# A nanobody against a Bacteroidota protein-tyrosine-phosphatase

The target was a protein-tyrosine-phosphatase from Bacteroidota, possibly a single domain of the full protein. Its binding site combined loops, strands and helices, with exposed backbone lying beside hydrophobic side chains. The binder was a 115-residue nanobody (VHH).

Target sequence: MQERPKFLVVCGKNKKRSRTAEFIFKNDERFYIRSVGVSPKSNRKITENDINWADLILVMENDHKQKIKKIYSHLEIPTIETLNIPDEYEFMDEELIEILTEKINSFL

Starting nanobody: QVQLQESGGGLVQAGGSLRLSCAVSGIIVSKAIMYWYRQAPGKQRELVAIIFSGGGTGYADSAKGRFTISRDNTKNTVYLQMDNLKPEDTAVYYCNALLDKTHYWGQGTQVTVSS

Predicted structure:
């Protein structure tokens, strides 16, 4: 039996956008969520284990999608959807929370 | 062209089981998010089940514990196993695929559950 879906949320450095998504959805019983960054200087950097863990990958910008596809071209990568959320928000910004809530819920 | 074709519907007695199939062409089901919806007469279409490209699943409260979504990537087909069927499960069931921000719909298959 398949378990609840596992969402991997990705931004550049895993400090603001992706960490906000993880924080606001961490207790949501519909899915599991994990956040990472694609930059070498990320708070938590993406790994092959994250790709293999995920059922859906949500990236903030198309550049993040292209980096994942290039680096992990040897893996079977699950669907990557771009949320199109610019790097203009602080961690837990009220507008960022509203945008993330709307966009992530649209997959459910 | 993308096509989704549902099959496996029919008339079944309450407590019975059915397996719906959604045969897909034009896209690869393992690269899409696949959904089952249903619509009873006079009601709004409602989500039943989801399978994500990585294999994780989600269910509406009305389906949990009774329905199972699955897929066979070699046949490019998605299934809905429906067990312990109830009259309130009577509806047209629709398959849907989300790929590259586009939703593709099947024509639907009728499920009728008699008392």

Residues are numbered sequentially along each chain, without an antibody numbering scheme. All structures and outcomes here were predicted by computation, and none was measured in the laboratory.

In the starting model, the nanobody's CDR2 loop lay across target Glu3, Pro5, Phe7, Asp55, Leu56, Pro78 and Thr79. CDR1 met target Leu56, Thr79 and Phe107, which CDR3 also reached. At each step, mutations were made in the best design so far, called the template, and the variant was compared with it.

## 1. S53Q and D100S

Together, S53Q in CDR2 and D100S in CDR3 were predicted to be very harmful. Binder Ser53 had rested against target Pro78 and Thr79, hydrogen bonding to the Thr79 side chain and the backbone of Asp55 and Thr79. Binder Asp100 had only grazed target Glu81. The variant could not be placed reliably, and neither mutation could be singled out as the cause. The starting design remained the template.

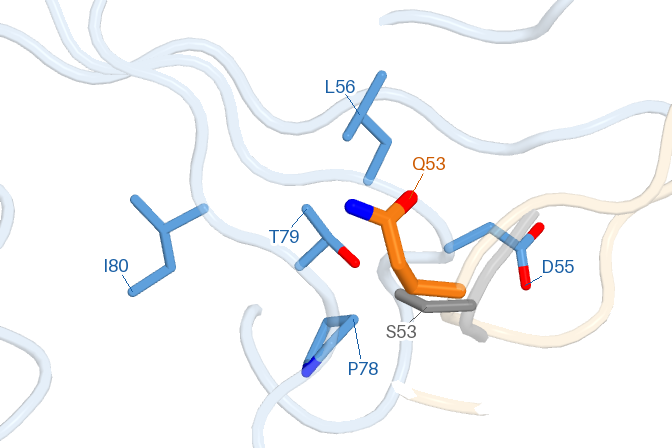
S53Q laid onto the template's pose near target Asp55, Pro78 and Thr79, with the old side chain gray, the new one orange and target residues blue. The close-ups each come from a single predicted structure, whose polar contacts are dashed; some don't hold up in repeat predictions, and the text doesn't count them.

## 2. F52M

With F52M in CDR2, predicted affinity fell sharply. The ring of binder Phe52 had nestled against target Pro5, Phe7, Asp55 and Leu56, whereas the methionine variant had no dependable binding position. Methionine is hydrophobic but slender and flexible, so it probably could not replace a broad, rigid ring on this largely nonpolar patch. It was not kept.

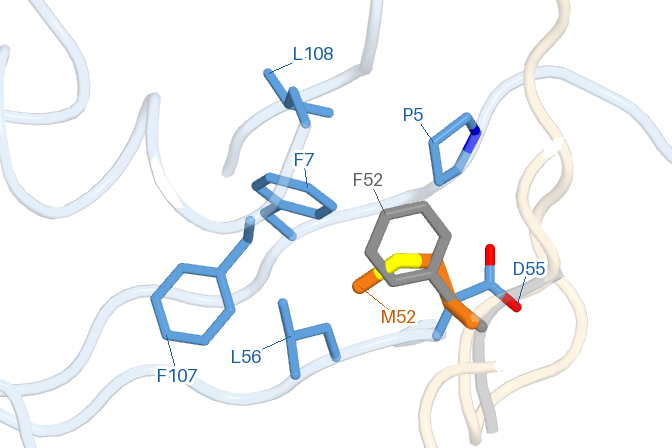
F52M overlaid on the template's pose, among target Pro5, Phe7, Asp55 and Leu56.

## 3. G56A

The CDR2 mutation G56A was predicted to be strongly harmful and was dropped. Binder Gly56 had made a backbone hydrogen bond to target Asp55; with alanine, the model could not settle on a complex. Glycine allows backbone angles that other residues find costly, and the loop may have needed that freedom to approach Asp55.

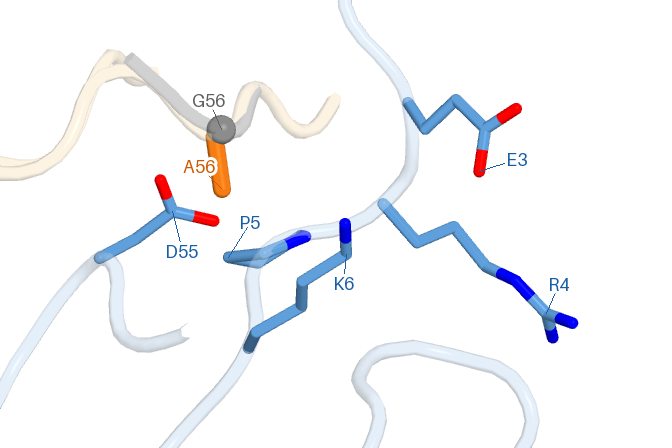
G56A superimposed on the template's pose, beside target Arg4, Pro5 and Asp55.

## 4. G58D

G58D, further along CDR2, caused a large fall in predicted affinity. Binder Gly58 had only brushed target Pro5, and the variant's placement was uncertain. So light a contact did not explain the loss, although a charged side chain may have been hard to accommodate near the proline. The template was unchanged.

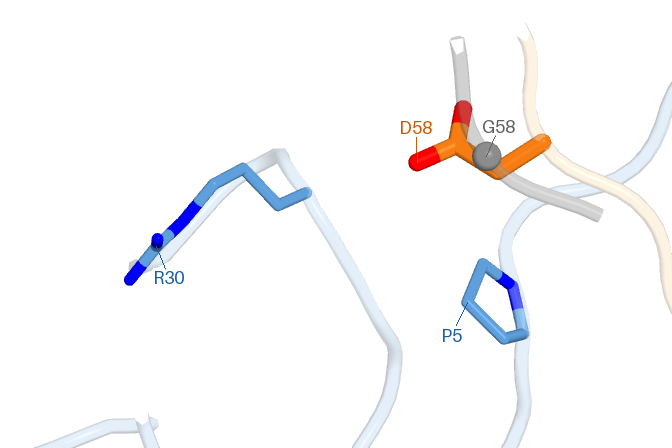
G58D with target Pro5 and Arg30.

## 5. K101S

K101S in CDR3 was predicted to be helpful. Binder Lys101 had made only glancing contact with target Glu81, Thr82 and Asn84, whereas Ser101 hydrogen bonded to Glu81. A short hydroxyl side chain apparently suited this carboxylate better than a long, mobile lysine, despite the lysine's complementary charge. The variant became the template, and in its model the neighboring binder Asp100 also engaged target Lys65 and Glu81.

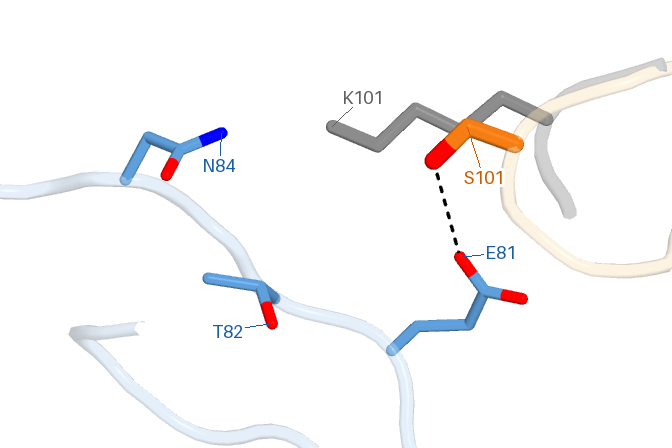
K101S next to target Glu81, Thr82 and Asn84.

## 6. H103N

Predicted affinity was essentially unchanged by H103N in CDR3. Neither histidine nor asparagine at this binder position made lasting contact with the target, which probably explained why the exchange was harmless. The template kept His103.

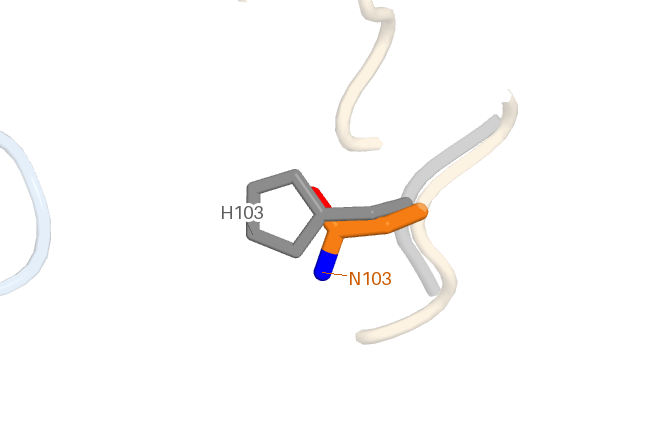
H103N, with no target residue close enough to be drawn.

## 7. D100R

Predicted affinity fell with D100R in CDR3. Binder Asp100 had formed a salt bridge with target Lys65 and, through its backbone, a hydrogen bond to Glu81. Arginine made neither and only skimmed Glu81. The likely cost was the loss of the negative partner for Lys65, so aspartate was retained.

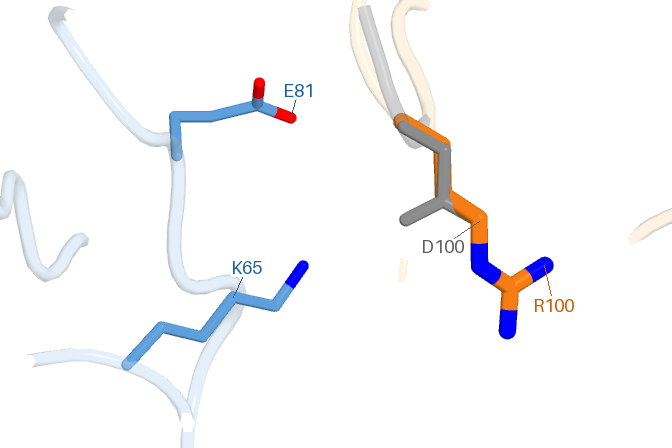
D100R near target Lys65 and Glu81.

## 8. D100V

D100V, at the same CDR3 position, was predicted to be very harmful and was discarded. Binder Val100 preserved the backbone hydrogen bond to target Glu81 but could not form the salt bridge with Lys65. Both replacements had now lost that bridge, suggesting that the carboxylate mattered. The contacts did not explain why valine fared worse than arginine.

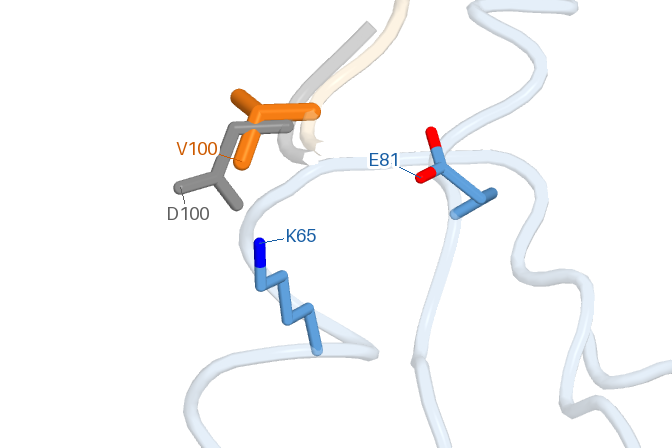
D100V beside target Lys65 and Glu81.

## 9. G54R and L99I

When G54R in CDR2 was combined with L99I in CDR3, predicted affinity rose. Binder Gly54 had offered only a backbone-to-backbone hydrogen bond with target Asp55. Arg54 still bonded to Asp55 through its backbone, lay against Asn52, Asp55 and Pro78, and hydrogen bonded to the backbone of Ile51, Asn52, Ala54 and Glu76. Arginine's long arm and hydrogen-bond donors are well suited to exposed backbone carbonyls.

Binder Ile99, like the leucine before it, only grazed target Glu81, while binder Ser53 lost its packing against Thr79. The contacts pointed toward arginine, but neither mutation was tried alone, so the gain belonged to the pair. Both entered the template.

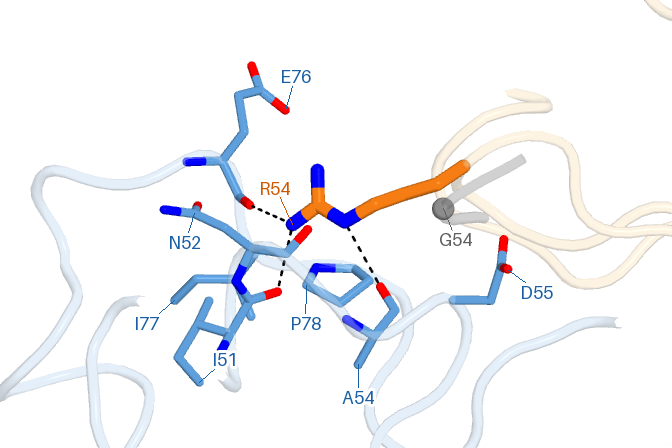
G54R among target Ile51, Asn52, Ala54, Asp55, Glu76 and Pro78.

## 10. R54W and D100R

Pairing R54W in CDR2 with D100R in CDR3 lowered predicted affinity greatly. No reliable complex emerged. Tryptophan probably could not reproduce binder Arg54's hydrogen bonds to the target backbone, and replacing Asp100 removed the partner for target Lys65. Since D100R had already been harmful alone, tryptophan's share was unclear. Neither mutation was kept.

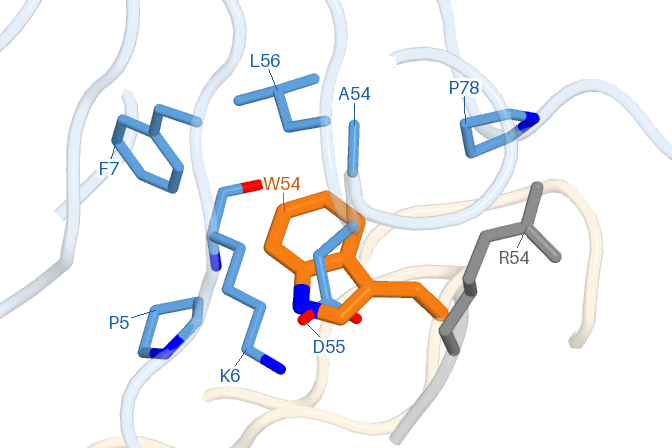
R54W laid onto the template's pose, near target Ala54, Asp55 and Pro78.

## 11. F52L

F52L in CDR2 was predicted to be severely harmful. Binder Phe52 had covered target Pro5, Phe7, Asp55 and Leu56, and with leucine the nanobody's position became uncertain. Like methionine, leucine is nonpolar but lacks a flat aromatic face, which suggested that hydrophobicity alone was insufficient here. Phenylalanine stayed.

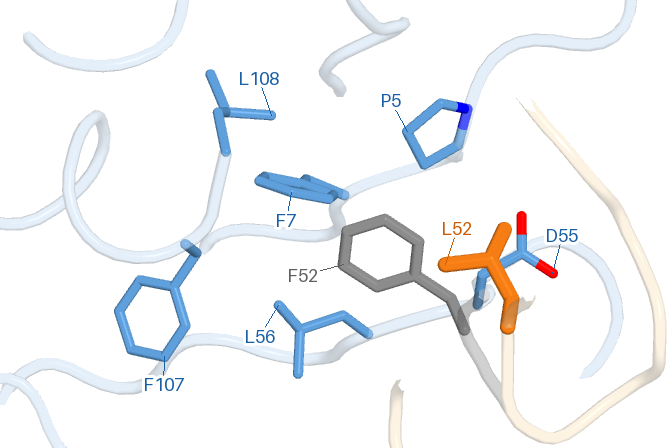
F52L with target Pro5, Phe7, Asp55 and Leu56.

## 12. I33L and Y35L

The CDR1 pair I33L and Y35L produced a steep fall in predicted affinity. Binder Leu33 kept isoleucine's contacts with target Leu56 and Phe107 and added Thr79. Binder Tyr35 had leaned on Phe107 and hydrogen bonded to its backbone, but Leu35, shorter and without a hydroxyl, made no persistent contact.

Elsewhere, binder Ile50 lost contact with target Leu108, and the backbone hydrogen bonds from binder Lys31 to Thr79 and from Arg54 to Asp55 disappeared. Losing the tyrosine was a plausible cause, though it was not isolated. The template stood.

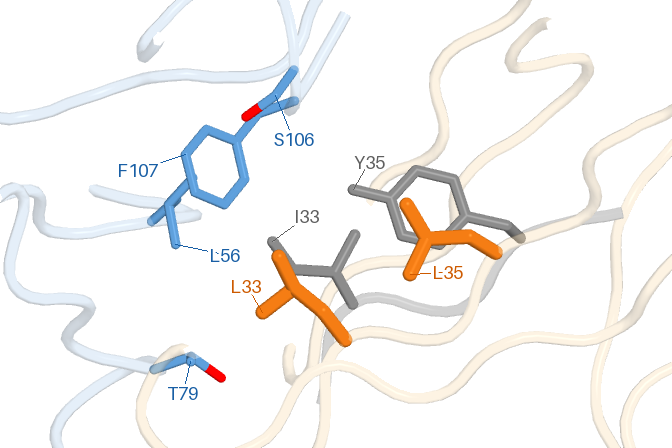
I33L and Y35L near target Leu56, Thr79 and Phe107.

## 13. F52K

Predicted affinity dropped heavily with F52K in CDR2, and the mutation was set aside. Binder Phe52's packing against target Pro5, Phe7, Asp55 and Leu56 gave way to an unresolved binding position. Lysine could in principle pair with Asp55, but it probably failed as methionine and leucine had, by lacking the ring, while also bringing charge to a mostly nonpolar surface.

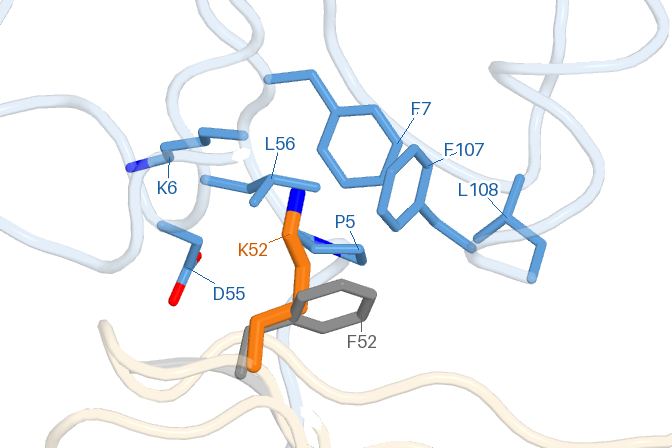
F52K overlaid on the template's pose, among target Pro5, Phe7, Asp55 and Leu56.

## 14. G56N

G56N in CDR2 was predicted to be harmful. In place of glycine's backbone hydrogen bond to target Asp55, binder Asn56 pressed against Asp55 and used its side chain to bond with it and with the Arg4 backbone. Binder Leu47 also gained contact with target Leu108. However, binder Arg54 lost its packing and backbone bond with Asp55, and Lys31 lost its backbone bond to Thr79.

Asparagine tolerates glycine-like backbone angles better than alanine, which may explain the milder penalty, but it still seemed to disturb the loop's fit. Gly56 was retained.

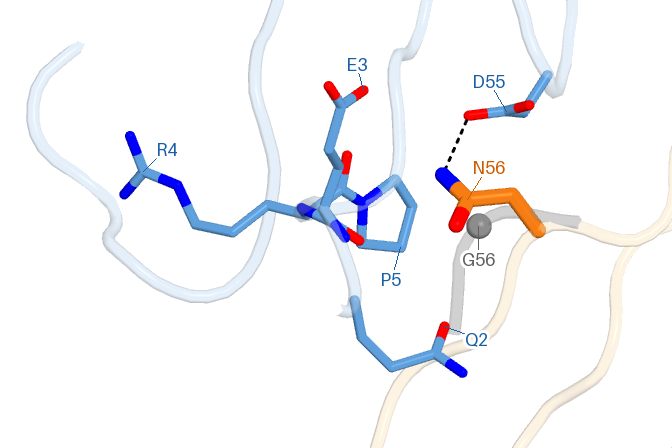
G56N beside target Arg4 and Asp55.

## 15. F52L and R54Y

Combining F52L and R54Y in CDR2 was predicted to be highly harmful. The pair removed both binder Phe52's ring from the patch around target Phe7 and Arg54's hydrogen-bonding side chain, and no trustworthy complex was found. F52L alone had caused a large loss, so little could be inferred about tyrosine. The template was unchanged.

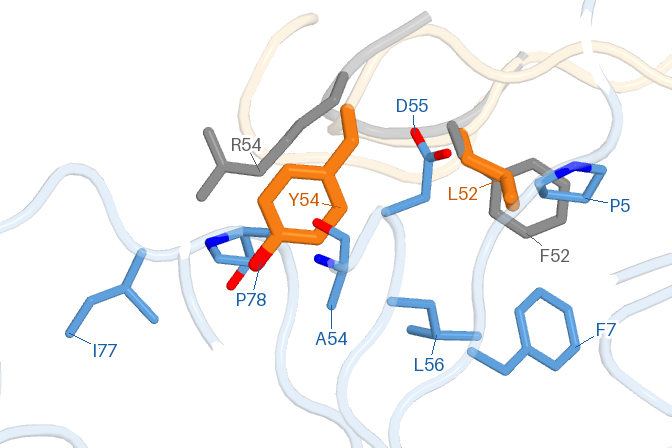
F52L and R54Y superimposed on the template's pose, near target Phe7, Asp55, Leu56 and Pro78.

## 16. S53K

S53K in CDR2 was predicted to be harmless, with no clear gain. Binder Lys53 kept serine's contact with target Pro78 but traded its hydrogen bonds to Thr79 for one to the Ile77 backbone. The nanobody shifted: its Ile33 moved from target Leu56 to Thr79, Tyr37 and Leu47 replaced Ile50 against Leu108, and Lys31 lost its backbone bond to Thr79.

Gains and losses apparently balanced, so the template kept Ser53. This tolerance of lysine suggested that size alone at position 53 did not explain step 1.

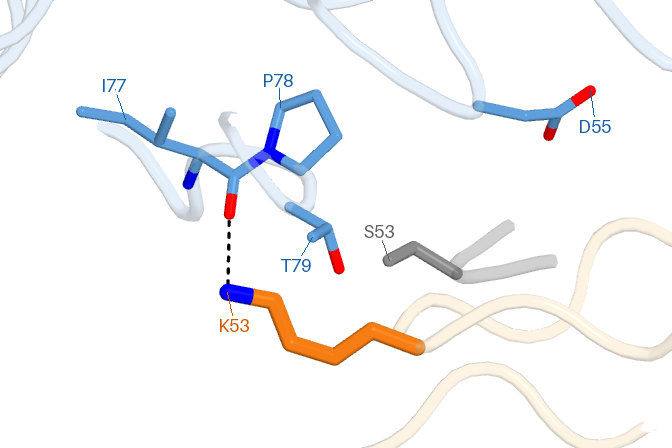
S53K near target Ile77, Pro78 and Thr79.

## The final design

The best design came from step 9 and carried G54R, L99I and K101S. Its predicted affinity was far above that of the starting nanobody, and its interface was modelled with confidence.

Final nanobody: QVQLQESGGGLVQAGGSLRLSCAVSGIIVSKAIMYWYRQAPGKQRELVAIIFSRGGTGYADSAKGRFTISRDNTKNTVYLQMDNLKPEDTAVYYCNALIDSTHYWGQGTQVTVSS

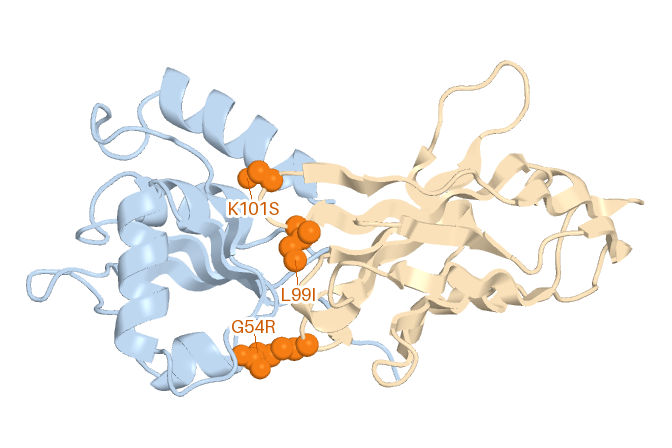
The whole final complex, with the target pale blue, the binder pale orange and side chains that differ from the start shown as orange spheres.

## What this target wants from a binder

The predictions favored a CDR2 with an aromatic ring at position 52, covering target Pro5, Phe7 and Leu56, and a backbone able to hydrogen bond with Asp55. Glycine was preferred at binder positions 56 and 58. Arg54 reached the target's exposed backbone, although its benefit was seen only together with Ile99.

In CDR3, the predictions favored an acidic residue at position 100 for target Lys65 and a small hydrogen-bond donor at 101 for Glu81. Binder Ile33, Tyr35, Ile50 and Leu98 supplied nonpolar contact around target Phe107 and Leu108, with the tyrosine also bonding to the Phe107 backbone. Binder Lys31 formed a salt bridge with target Glu76 in the final model, but was never varied. Positions 53 and 103 tolerated lysine and asparagine, respectively.

The predictions argued against replacing Phe52 with a nonaromatic residue, adding side chains at 56 or an aspartate at 58, removing Asp100's negative charge, or changing Ile33 and Tyr35 together to leucine.